Student: The site on this target, a putative auto-transporter adhesin head GIN domain-containing protein from Sphingomonadaceae, is a run of strands rich in serine and alanine, with scattered aspartates. How does a nanobody grip side chains that offer so little to bury?

The target sequence: MRTLIVAIPFLFVTACSPSEAGSKPSGVSGARSFAVSGFDSVSLTGPDNVIVRVGGPPSVTATGDTGILARLTVEVVGNQLRIGRDKSSGLSWGGSKGAATVTVALPAIKAASVAGSGDMDIDAVTGASFDGSIAGSGGLNIRQIKADVLSLDVAGSGDAKLAGTAGRAQYSIAGSGGIDAGTLTAGDADISVAGSGGVTAGATGHASVSIVGSGDVEIIGGAKCSVSKIGSGDVTCTR

The starting nanobody: DVQLQASGGGSVQAGGSLRLSCVASQNISDFFMLGWYRQVPGSQRERVALIMGGFIKYAGSVEGRFTISRDNAKNSIYLQMNNLKPEDSAVYYCRALEDGDYWGQGTQVTVSS

Predicted complex (target, then binder):
């Protein structure tokens, strides 16, 4: 069965003032393909979901409700693939309904960010460094990392899950979000929490932990821990 | 889209000071995360300094020597770099994260021994 790429009319974005709250699903499923290349990082803004497959030639496709697909924006700026929605309405967080799924392929990835409430899943990261960031309430899941330097920062209430190995890992939280890196083994770890968020991290060498607030940090894997804390948060270092 | 324009790089002798500036094209007061990163020639990019809400974090190699700050009225982020060392030579990039992930174009810092 040949699926034609639905030529979604540029329904736009009549800049003329769409007054409707958020995007409304059409009830009809479709797909879009985007002819983009030349990116080594992926940025998701808004409520949609992204699946990243690393190791192949560049490809970007989206599936979901055709009304939502019509509002997707996909572009490359510098070396960064930016996935979002038309912001002209300015109203909706995307609610509990109506998310598209964007599938991204690229040869290698150096950075990813999630801003808003959507989720990103990355199958693998291999390279010298990787920078991950979450702003808002969305999620970032990275199934396998092999890096010399890993950095993951969370601002807000979002969550990250990380697995694999790193020479050095740097984790920071500002807010109530969490980082579950208990299945990621680092040589050394540097962890900072401001607020009520939590970190579980693996480390074998040295772990430096700073907490301001009520957040908790668990270090597993036998690292020697240096702890500086202000407030009622707990740090536990175990094997 | 937010554009970030970094400036203030240059050449300086070891022990000297520089102040980097990054001007945003829009209001930065609501950004979740503002920061400076650097890439040493032939190496990977590393995080130098972050502001996340009221929290500021420095890389260990620059703590006590560098100060990140912001001026919301000027939509600007700064990095004051004191007691510079040859190993601080890099391209420095500013970053802002809110409803998107925005990077400046970089400014070169060269510290001669």
């Amino acid at each position: 069965m040949r699926t034609l790429i639905v030529a979604i009319p540029f329904l736009f974005v009549t800049a003329c003032s769409p007054s409707e709250a958020g995007s409304k699903p059409s009830g009809v499923s479709g797909a879009r393909s985007f002819a983009v290349s030349g990116f080594d990082s992926v940025s998701l803004t808004g409520p949609d979901n992204v699946i990243v497959r690393v190791g192949g030639p560049p490809s970007v496709t989206a599936t979901g409700d055709t009304g939502i697909l019509a509002r997707l924006t996909v572009e490359v700026v510098g070396n960064q693939l930016r996935i979002g929605r038309d912001k002209s309405s300015g109203l909706s967080w995307g609610g509990s309904k109506g998310a598209a799924t964007v599938t991204v392929a690229l040869p290698a990835i150096k950075a990813a960010s999630v801003a808003g409430s959507g989720d990103m899943d990355i199958d693998a990261v291999t390279g010298a460094s990787f920078d991950g960031s979450i702003a808002g309430s969305g999620g970032l899941n990275i199934r396998q990392i092999k890096a010399d330097v890993l950095s993951l920062d969370v601002a807000g209430s979002g969550d990250a899950k990380l697995a694999g190995t790193a020479g050095r890992a740097q984790y920071s939280i500002a807010g109530s979000g969490g980082i579950d890196a208990g299945t990621l083994t680092a040589g050394d770890a540097d962890i900072s929490v401001a607020g009520s968020g939590g970190v579980t991290a693996g480390a074998t060498g040295h772990a430096s932990v700073s907490i301001v607030g009520s957040g908790d940090v668990e270090i597993i894997g036998g690292a020697k821990c240096s702890v500086s804390k202000i407030g009622s948060g707990d740090v536990t270092c175990t094997r | 889209d937010v554009q970030l324009q970094a400036s203030g790089g240059g050449s300086v002798q070891a022990g000297g000071s520089l102040r980097l500036s990054c001007v945003a094209s829009q209001n930065i007061s609501d950004f979740f995360m503002l920061g400076w990163y650097r890439q040493v020639p032939g190496s990977q990019r590393e995080r130098v300094a972050l502001i996340m809400g009221g929290f500021i974090k420095y890389a260990g190699s620059v703590e006590g020597r560098f100060t990140i700050s912001r001026d919301n009225a000027k939509n600007s982020i700064y990095l004051q770099m004191n007691n510079l060392k040859p190993e601080d030579s890099a391209v420095y990039y500013c970053r802002a994260l809110e409803d998107g992930d925005y990077w400046g174009q970089g400014t070169q810092v060269t510290v001669s021994s």

Tutor: Every structure here is a computed model, and every binding outcome is a prediction rather than a measurement. Numbering runs sequentially along each chain, without an antibody scheme.

In the binder's CDR1, F32 lies against target A135, G136 and A155, and M33 against S133 and D153. In CDR2, L50 meets target D153, M52 covers S172 through A174, and F55 rests on S192 and A194. Binder K57 forms a salt bridge with target D190, as framework R47 does with D153. In CDR3, L97 sits on target A135, while R95 and D101 hydrogen-bond to target S133 and S113 respectively.

Student: True or false: L to K at position 97 would favor binding over the starting design.

Tutor: False; it is predicted to disfavor binding. Leucine covers the methyl group of target A135, and the lysine mutant has no reliable pose. A charge is probably a poor match for that nonpolar spot. The start remains the running best.

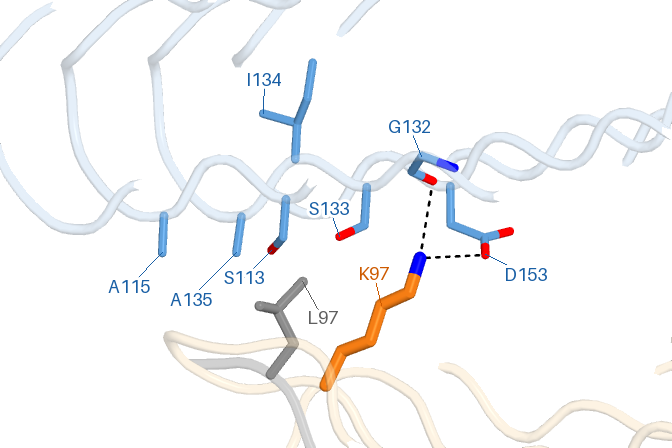
L to K at position 97 near target S133 and A135, with the old side chain gray, the new one orange and target residues blue. Dashes in these pictures mark polar contacts in a single prediction; the description keeps to bonds found in a majority of the models.

Student: Is a mutant with F to P at 32, R to S at 95 and L to E at 97 expected to keep, gain or lose binding?

Tutor: It is likely to lose binding, and its placement is uncertain. It gives up the ring and the leucine around target A135, plus the arginine that reaches target S133. Any of these could matter.

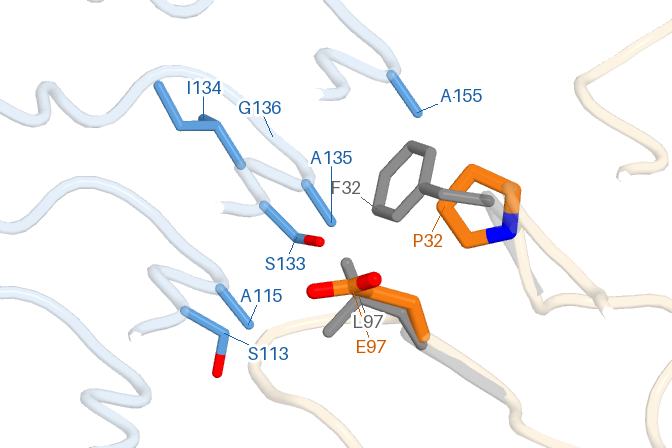
F to P at 32 and L to E at 97, overlaid on the earlier pose near target A135, G136 and A155.

Student: Does combining L to S at 50, D to E at 101 and Y to F at 102 help or hurt?

Tutor: It hurts badly in the prediction, leaving no dependable complex. Serine may forfeit leucine's packing against target D153, and the longer glutamate may misplace the hydrogen bond to target S113. Binder Y102 has no consistent contact, but the mutations cannot be judged separately.

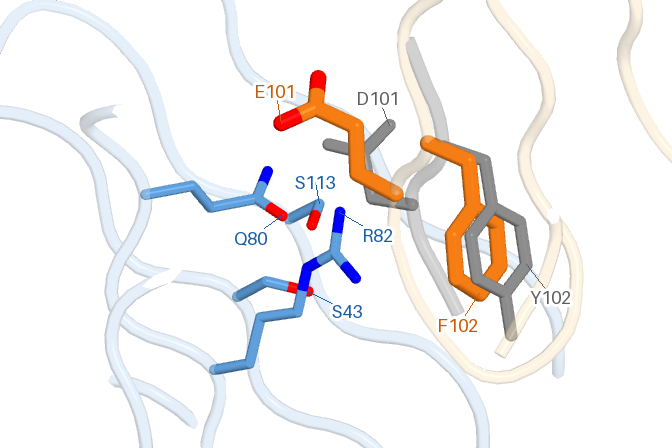
D to E at 101 and Y to F at 102, overlaid on the earlier pose near target Q80, R82 and S113.

Student: Do F to R at 32, L to G at 97 and G to S at 100 give better affinity than the running best has?

Tutor: No, much poorer predicted affinity, with no settled pose. Binder G100 only grazes target T45 and A115, whereas F32 and L97 supply the nonpolar cover for A135. Losing that cover is a plausible cause, though not an isolated one.

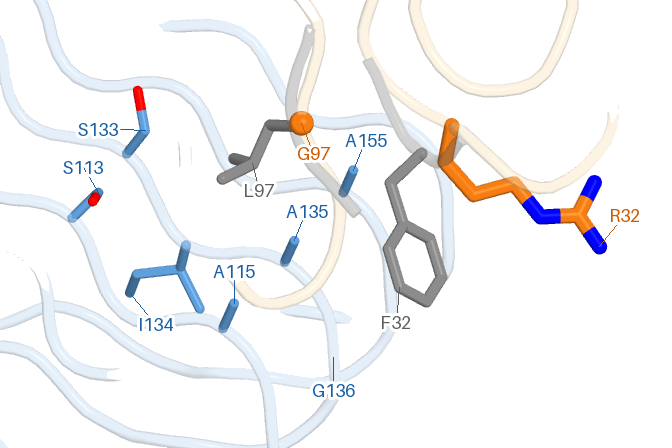
F to R at 32 and L to G at 97, overlaid on the earlier pose near target A135 and A155.

Student: True or false: F to M at 32, F to P at 55 and L to W at 97 would together favor binding.

Tutor: False; modelled binding is weaker, and the new contacts are uncertain. The original residues lie over target A135, A155 and A194. Their replacements are also largely nonpolar, which suggests that shape matters as well as greasiness.

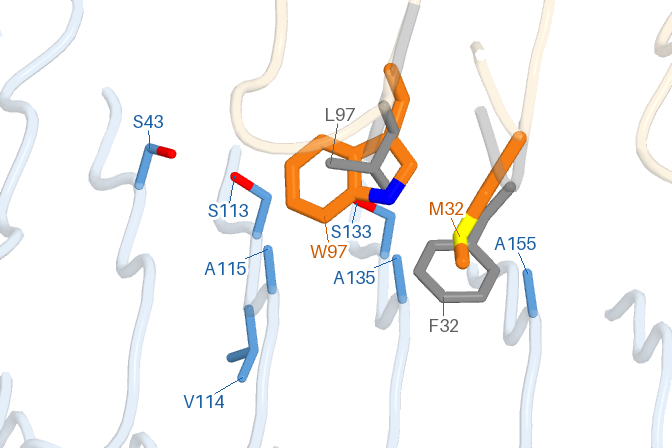
L to W at 97 and F to M at 32, near target A115, A135 and A155.

Student: Should E to G at position 98 keep, gain or lose binding?

Tutor: It is predicted to gain binding. This CDR3 glutamate only brushes target A115 and A135, and glycine just brushes A115, so the contacts do not explain the gain. Shedding an unpaired charge or freeing the loop might help. The mutant with G98 becomes the running best.

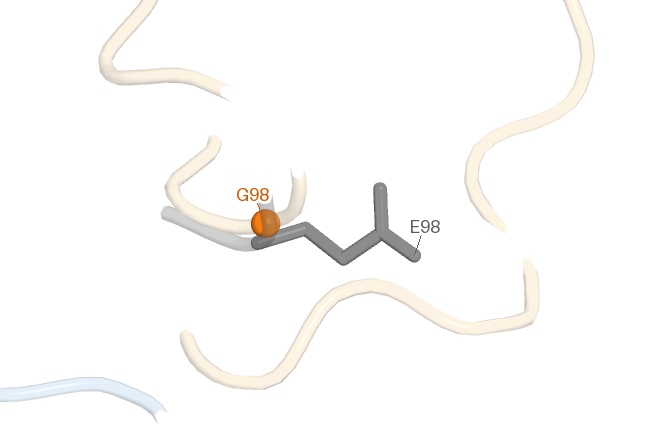
E to G at position 98, with no target residue near enough to draw.

Student: Does F to Y at position 32 help or hurt?

Tutor: It helps, by the prediction. In the running best, phenylalanine contacts target A135 and A155. Tyrosine lies on A135 and G136, and binder M33 gains packing against target S133. The hydroxyl shows no hydrogen bond to the target, so a subtly better seating may be responsible. Y32 is carried forward with G98.

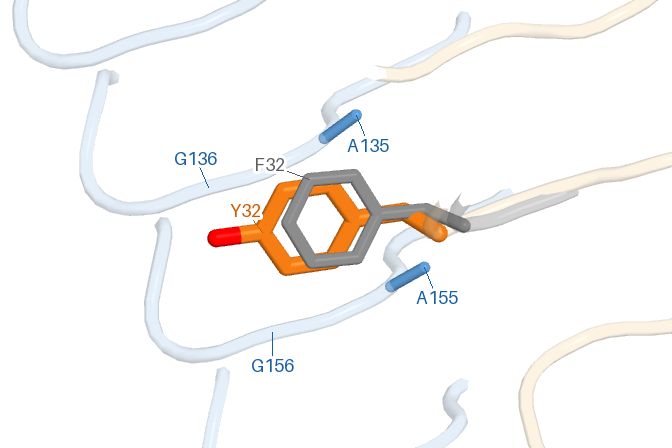
F to Y at position 32, beside target A135, G136 and A155.

Student: Does L to A at position 97 give better affinity than the running best has?

Tutor: No, far poorer computed affinity, and the binder cannot be placed reliably. Alanine is presumably too short to reach target A135 as leucine does. When the target's side chain is tiny, the binder has to supply the reach.

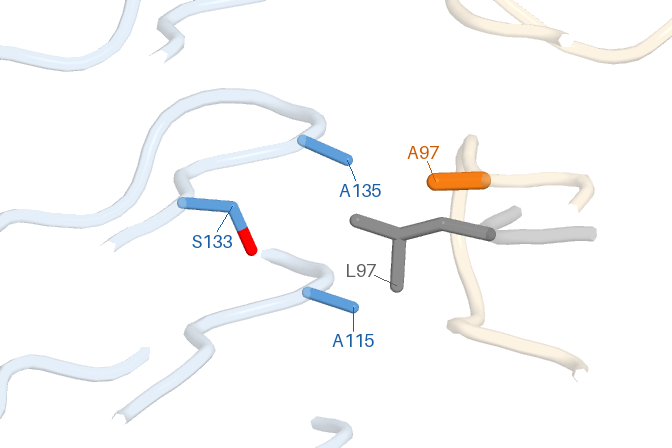
L to A at position 97, beside target A115, S133 and A135.

Student: True or false: L to W at position 97 would favor binding.

Tutor: False; it is expected to disfavor binding strongly. Leucine's contact with target A135 gives way to no trustworthy arrangement. The large, rigid indole probably fits poorly between the loop and the strands.

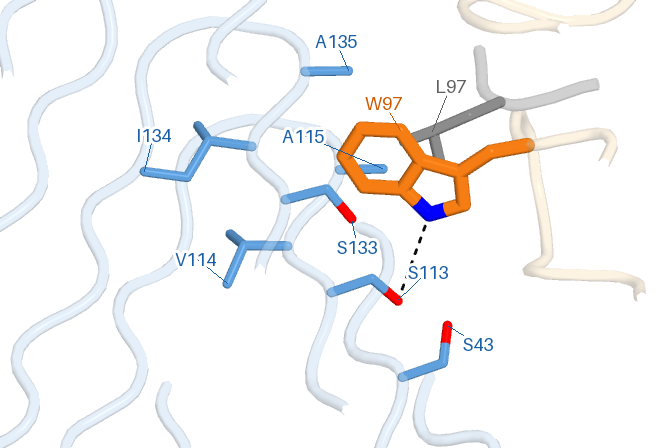
L to W at position 97, beside target S113, A115, S133 and A135.

Student: With D to S at position 101, is the binder expected to keep, gain or lose binding?

Tutor: It is likely to lose a great deal. In the running best, the aspartate hydrogen-bonds to target Q80 and S113, while the serine mutant has no clear pose. A short hydroxyl probably cannot span the partners that a forked carboxylate can.

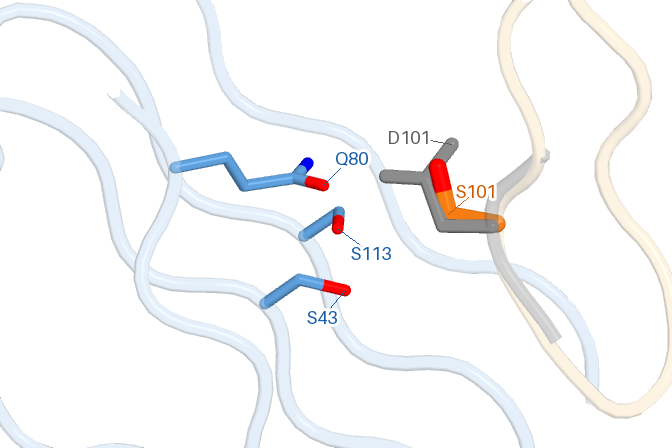
D to S at position 101, overlaid on the earlier pose near target S43, Q80 and S113.

Student: Does L to H at position 97 help or hurt?

Tutor: It hurts predicted binding. Where leucine meets target A135, histidine touches S113, S133, I134 and A135 and hydrogen-bonds to S133. Binder D101 gains packing on target S113, and binder R95 gains a salt bridge to target D131 but loses its bond to S133. Framework Q44 also loses its hold on target K110 and the S129 backbone. Histidine may disturb its neighbors more than its added contacts repay.

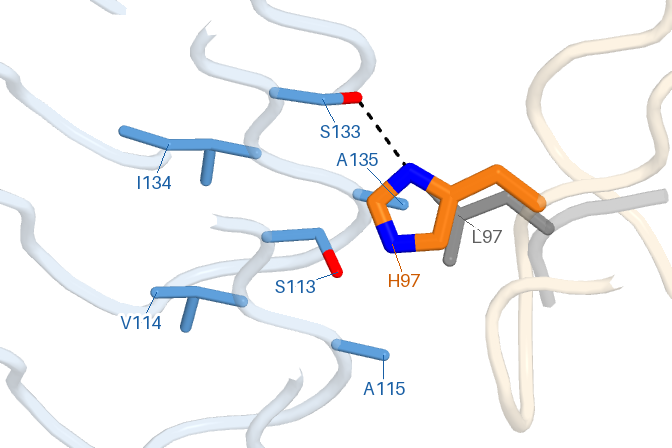
L to H at position 97, beside target S113, S133, I134 and A135.

Student: Does M to W at position 33 improve affinity over the running best?

Tutor: No, modelled affinity is far poorer. Flexible methionine lies along target S133, D153, V154 and A155, while tryptophan yields no convincing complex. Its bulk may hold the two surfaces apart.

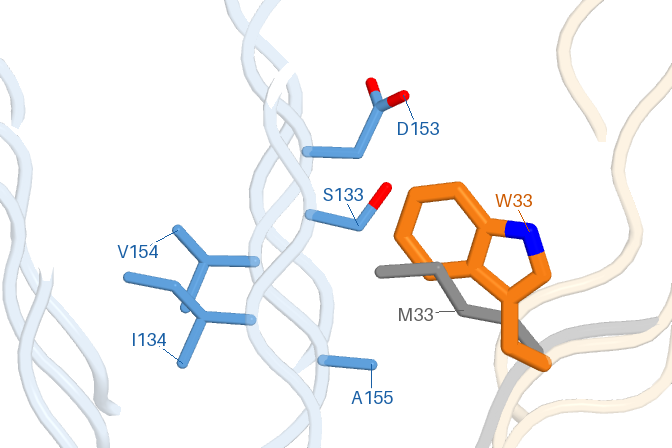
M to W at position 33, overlaid on the earlier pose near target S133, D153, V154 and A155.

Student: True or false: R to I at position 95 would favor binding.

Tutor: False; predicted binding falls sharply, and the pose is unresolved. Arginine reaches out to hydrogen-bond with target S133. Isoleucine has neither the length nor a polar tip, which likely accounts for the loss.

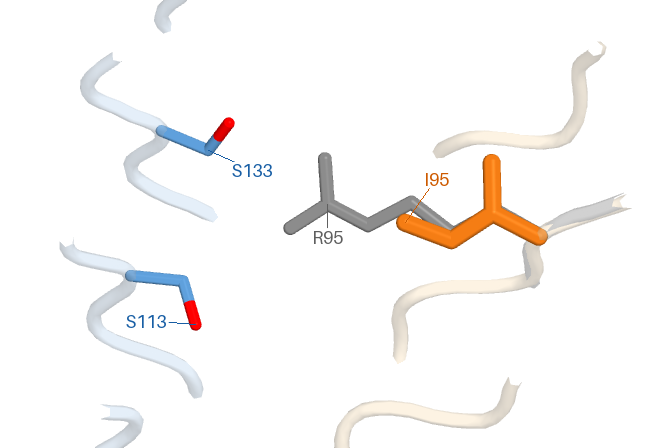
R to I at position 95, overlaid on the earlier pose near target S113 and S133.

Student: Would F to T at position 55 keep, gain or lose binding?

Tutor: It is predicted to lose heavily. Phenylalanine covers target S192 and A194, but threonine scarcely reaches A194, and binder Q44 loses its bond to the target S129 backbone. This patch appears to need more nonpolar surface than threonine offers.

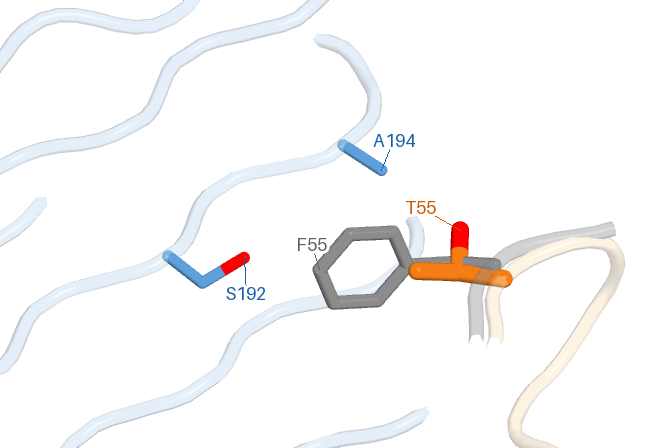
F to T at position 55, beside target S192 and A194.

Student: Does Y to W at position 32 help or hurt?

Tutor: It hurts greatly in the model. Tryptophan keeps tyrosine's contacts with target A135 and G136 and adds A155 and G156, while binder D1 gains a salt bridge to target R82. These contacts do not explain the loss, and they show that touching more of the target is no guarantee.

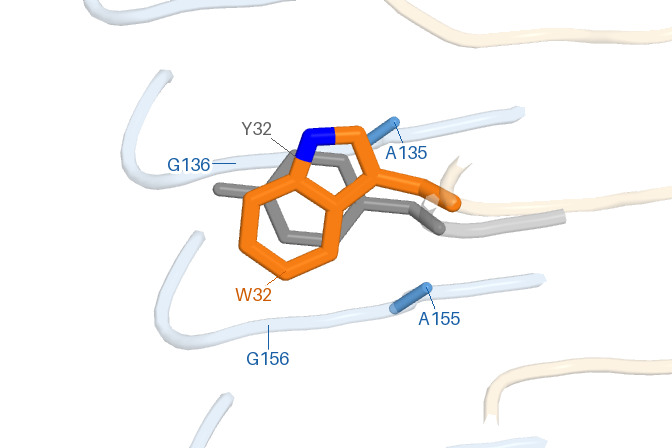
Y to W at position 32, beside target A135, G136, A155 and G156.

Student: Does G to L at position 100 give better affinity than the running best has?

Tutor: No, expected affinity is much poorer, with no well-defined pose. Glycine only skims target T45. Leucine may crowd that spot, or CDR3 may need a backbone shape that glycine adopts more easily.

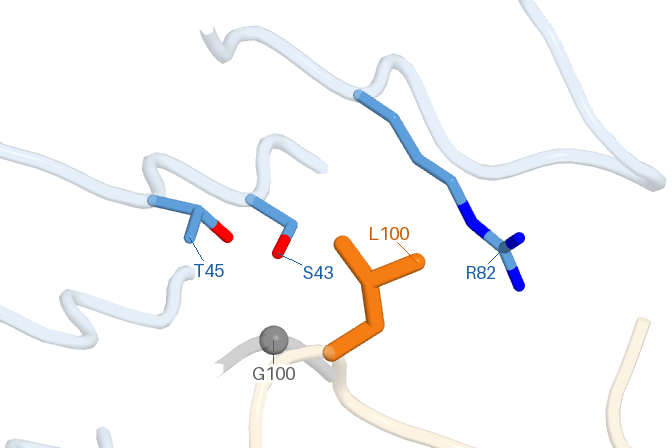
G to L at position 100, beside target S43, T45 and R82.

Student: True or false: M to I at 33, F to I at 55 and K to R at 57 would together favor binding.

Tutor: True; predicted binding improves greatly, and this mutant becomes the running best. Binder K57 pairs with target D190 and hydrogen-bonds to S192. Arginine keeps the salt bridge, lies against D190, and trades the S192 bond for bonds to target S172 and the backbone of Y171 and D190. Its broad guanidinium group seems well suited to linking neighboring strands.

Binder I55 retains the ring's contacts with target S192 and A194 and adds V193, whereas I33 keeps only target A155 from methionine's wider footprint. Binder M52 gains contact with target I173, while binder L50 leaves target D153 and binder D99 loses a salt bridge to target K87. Since the mutations arrive together, none can take the credit alone.

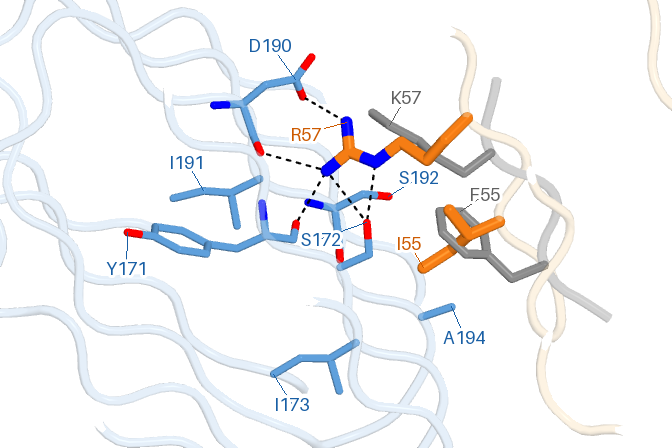
K to R at 57 and F to I at 55, beside target Y171, S172, D190, S192 and A194.

Student: Which design is best overall?

Tutor: The one carrying Y32, I33, I55, R57 and G98. It is predicted to bind far better than the start, and its interface is modelled with confidence.

Its sequence: DVQLQASGGGSVQAGGSLRLSCVASQNISDFYILGWYRQVPGSQRERVALIMGGIIRYAGSVEGRFTISRDNAKNSIYLQMNNLKPEDSAVYYCRALGDGDYWGQGTQVTVSS

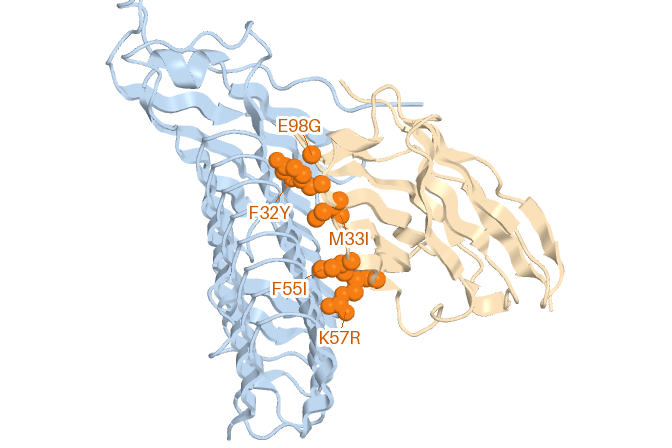
The whole final complex, with the target pale blue, the binder pale orange and side chains that differ from the start as orange spheres.

Student: What does this target want from a binder?

Tutor: The predictions favor well-sized, largely nonpolar side chains over its small residues. That means binder tyrosine at 32 and leucine at 97 around target A135, isoleucine at 33 on A155, methionine at 52 across S172 to A174, and isoleucine at 55 along S192 to A194.

They also favor polar groups with the reach to meet their partners: binder R95 to target S133, D101 to Q80 and S113, R57 to D190 and the nearby backbone, and framework R47 and Q44 to D153 and S129 respectively. Glycine suits binder positions 98 and 100.

They disfavor tryptophan at binder positions 32, 33 or 97, alanine, lysine or histidine at 97, threonine at 55, leucine at 100, and giving up the arginine at 95 or the aspartate at 101. On these strands, fit appears to count for more than added bulk.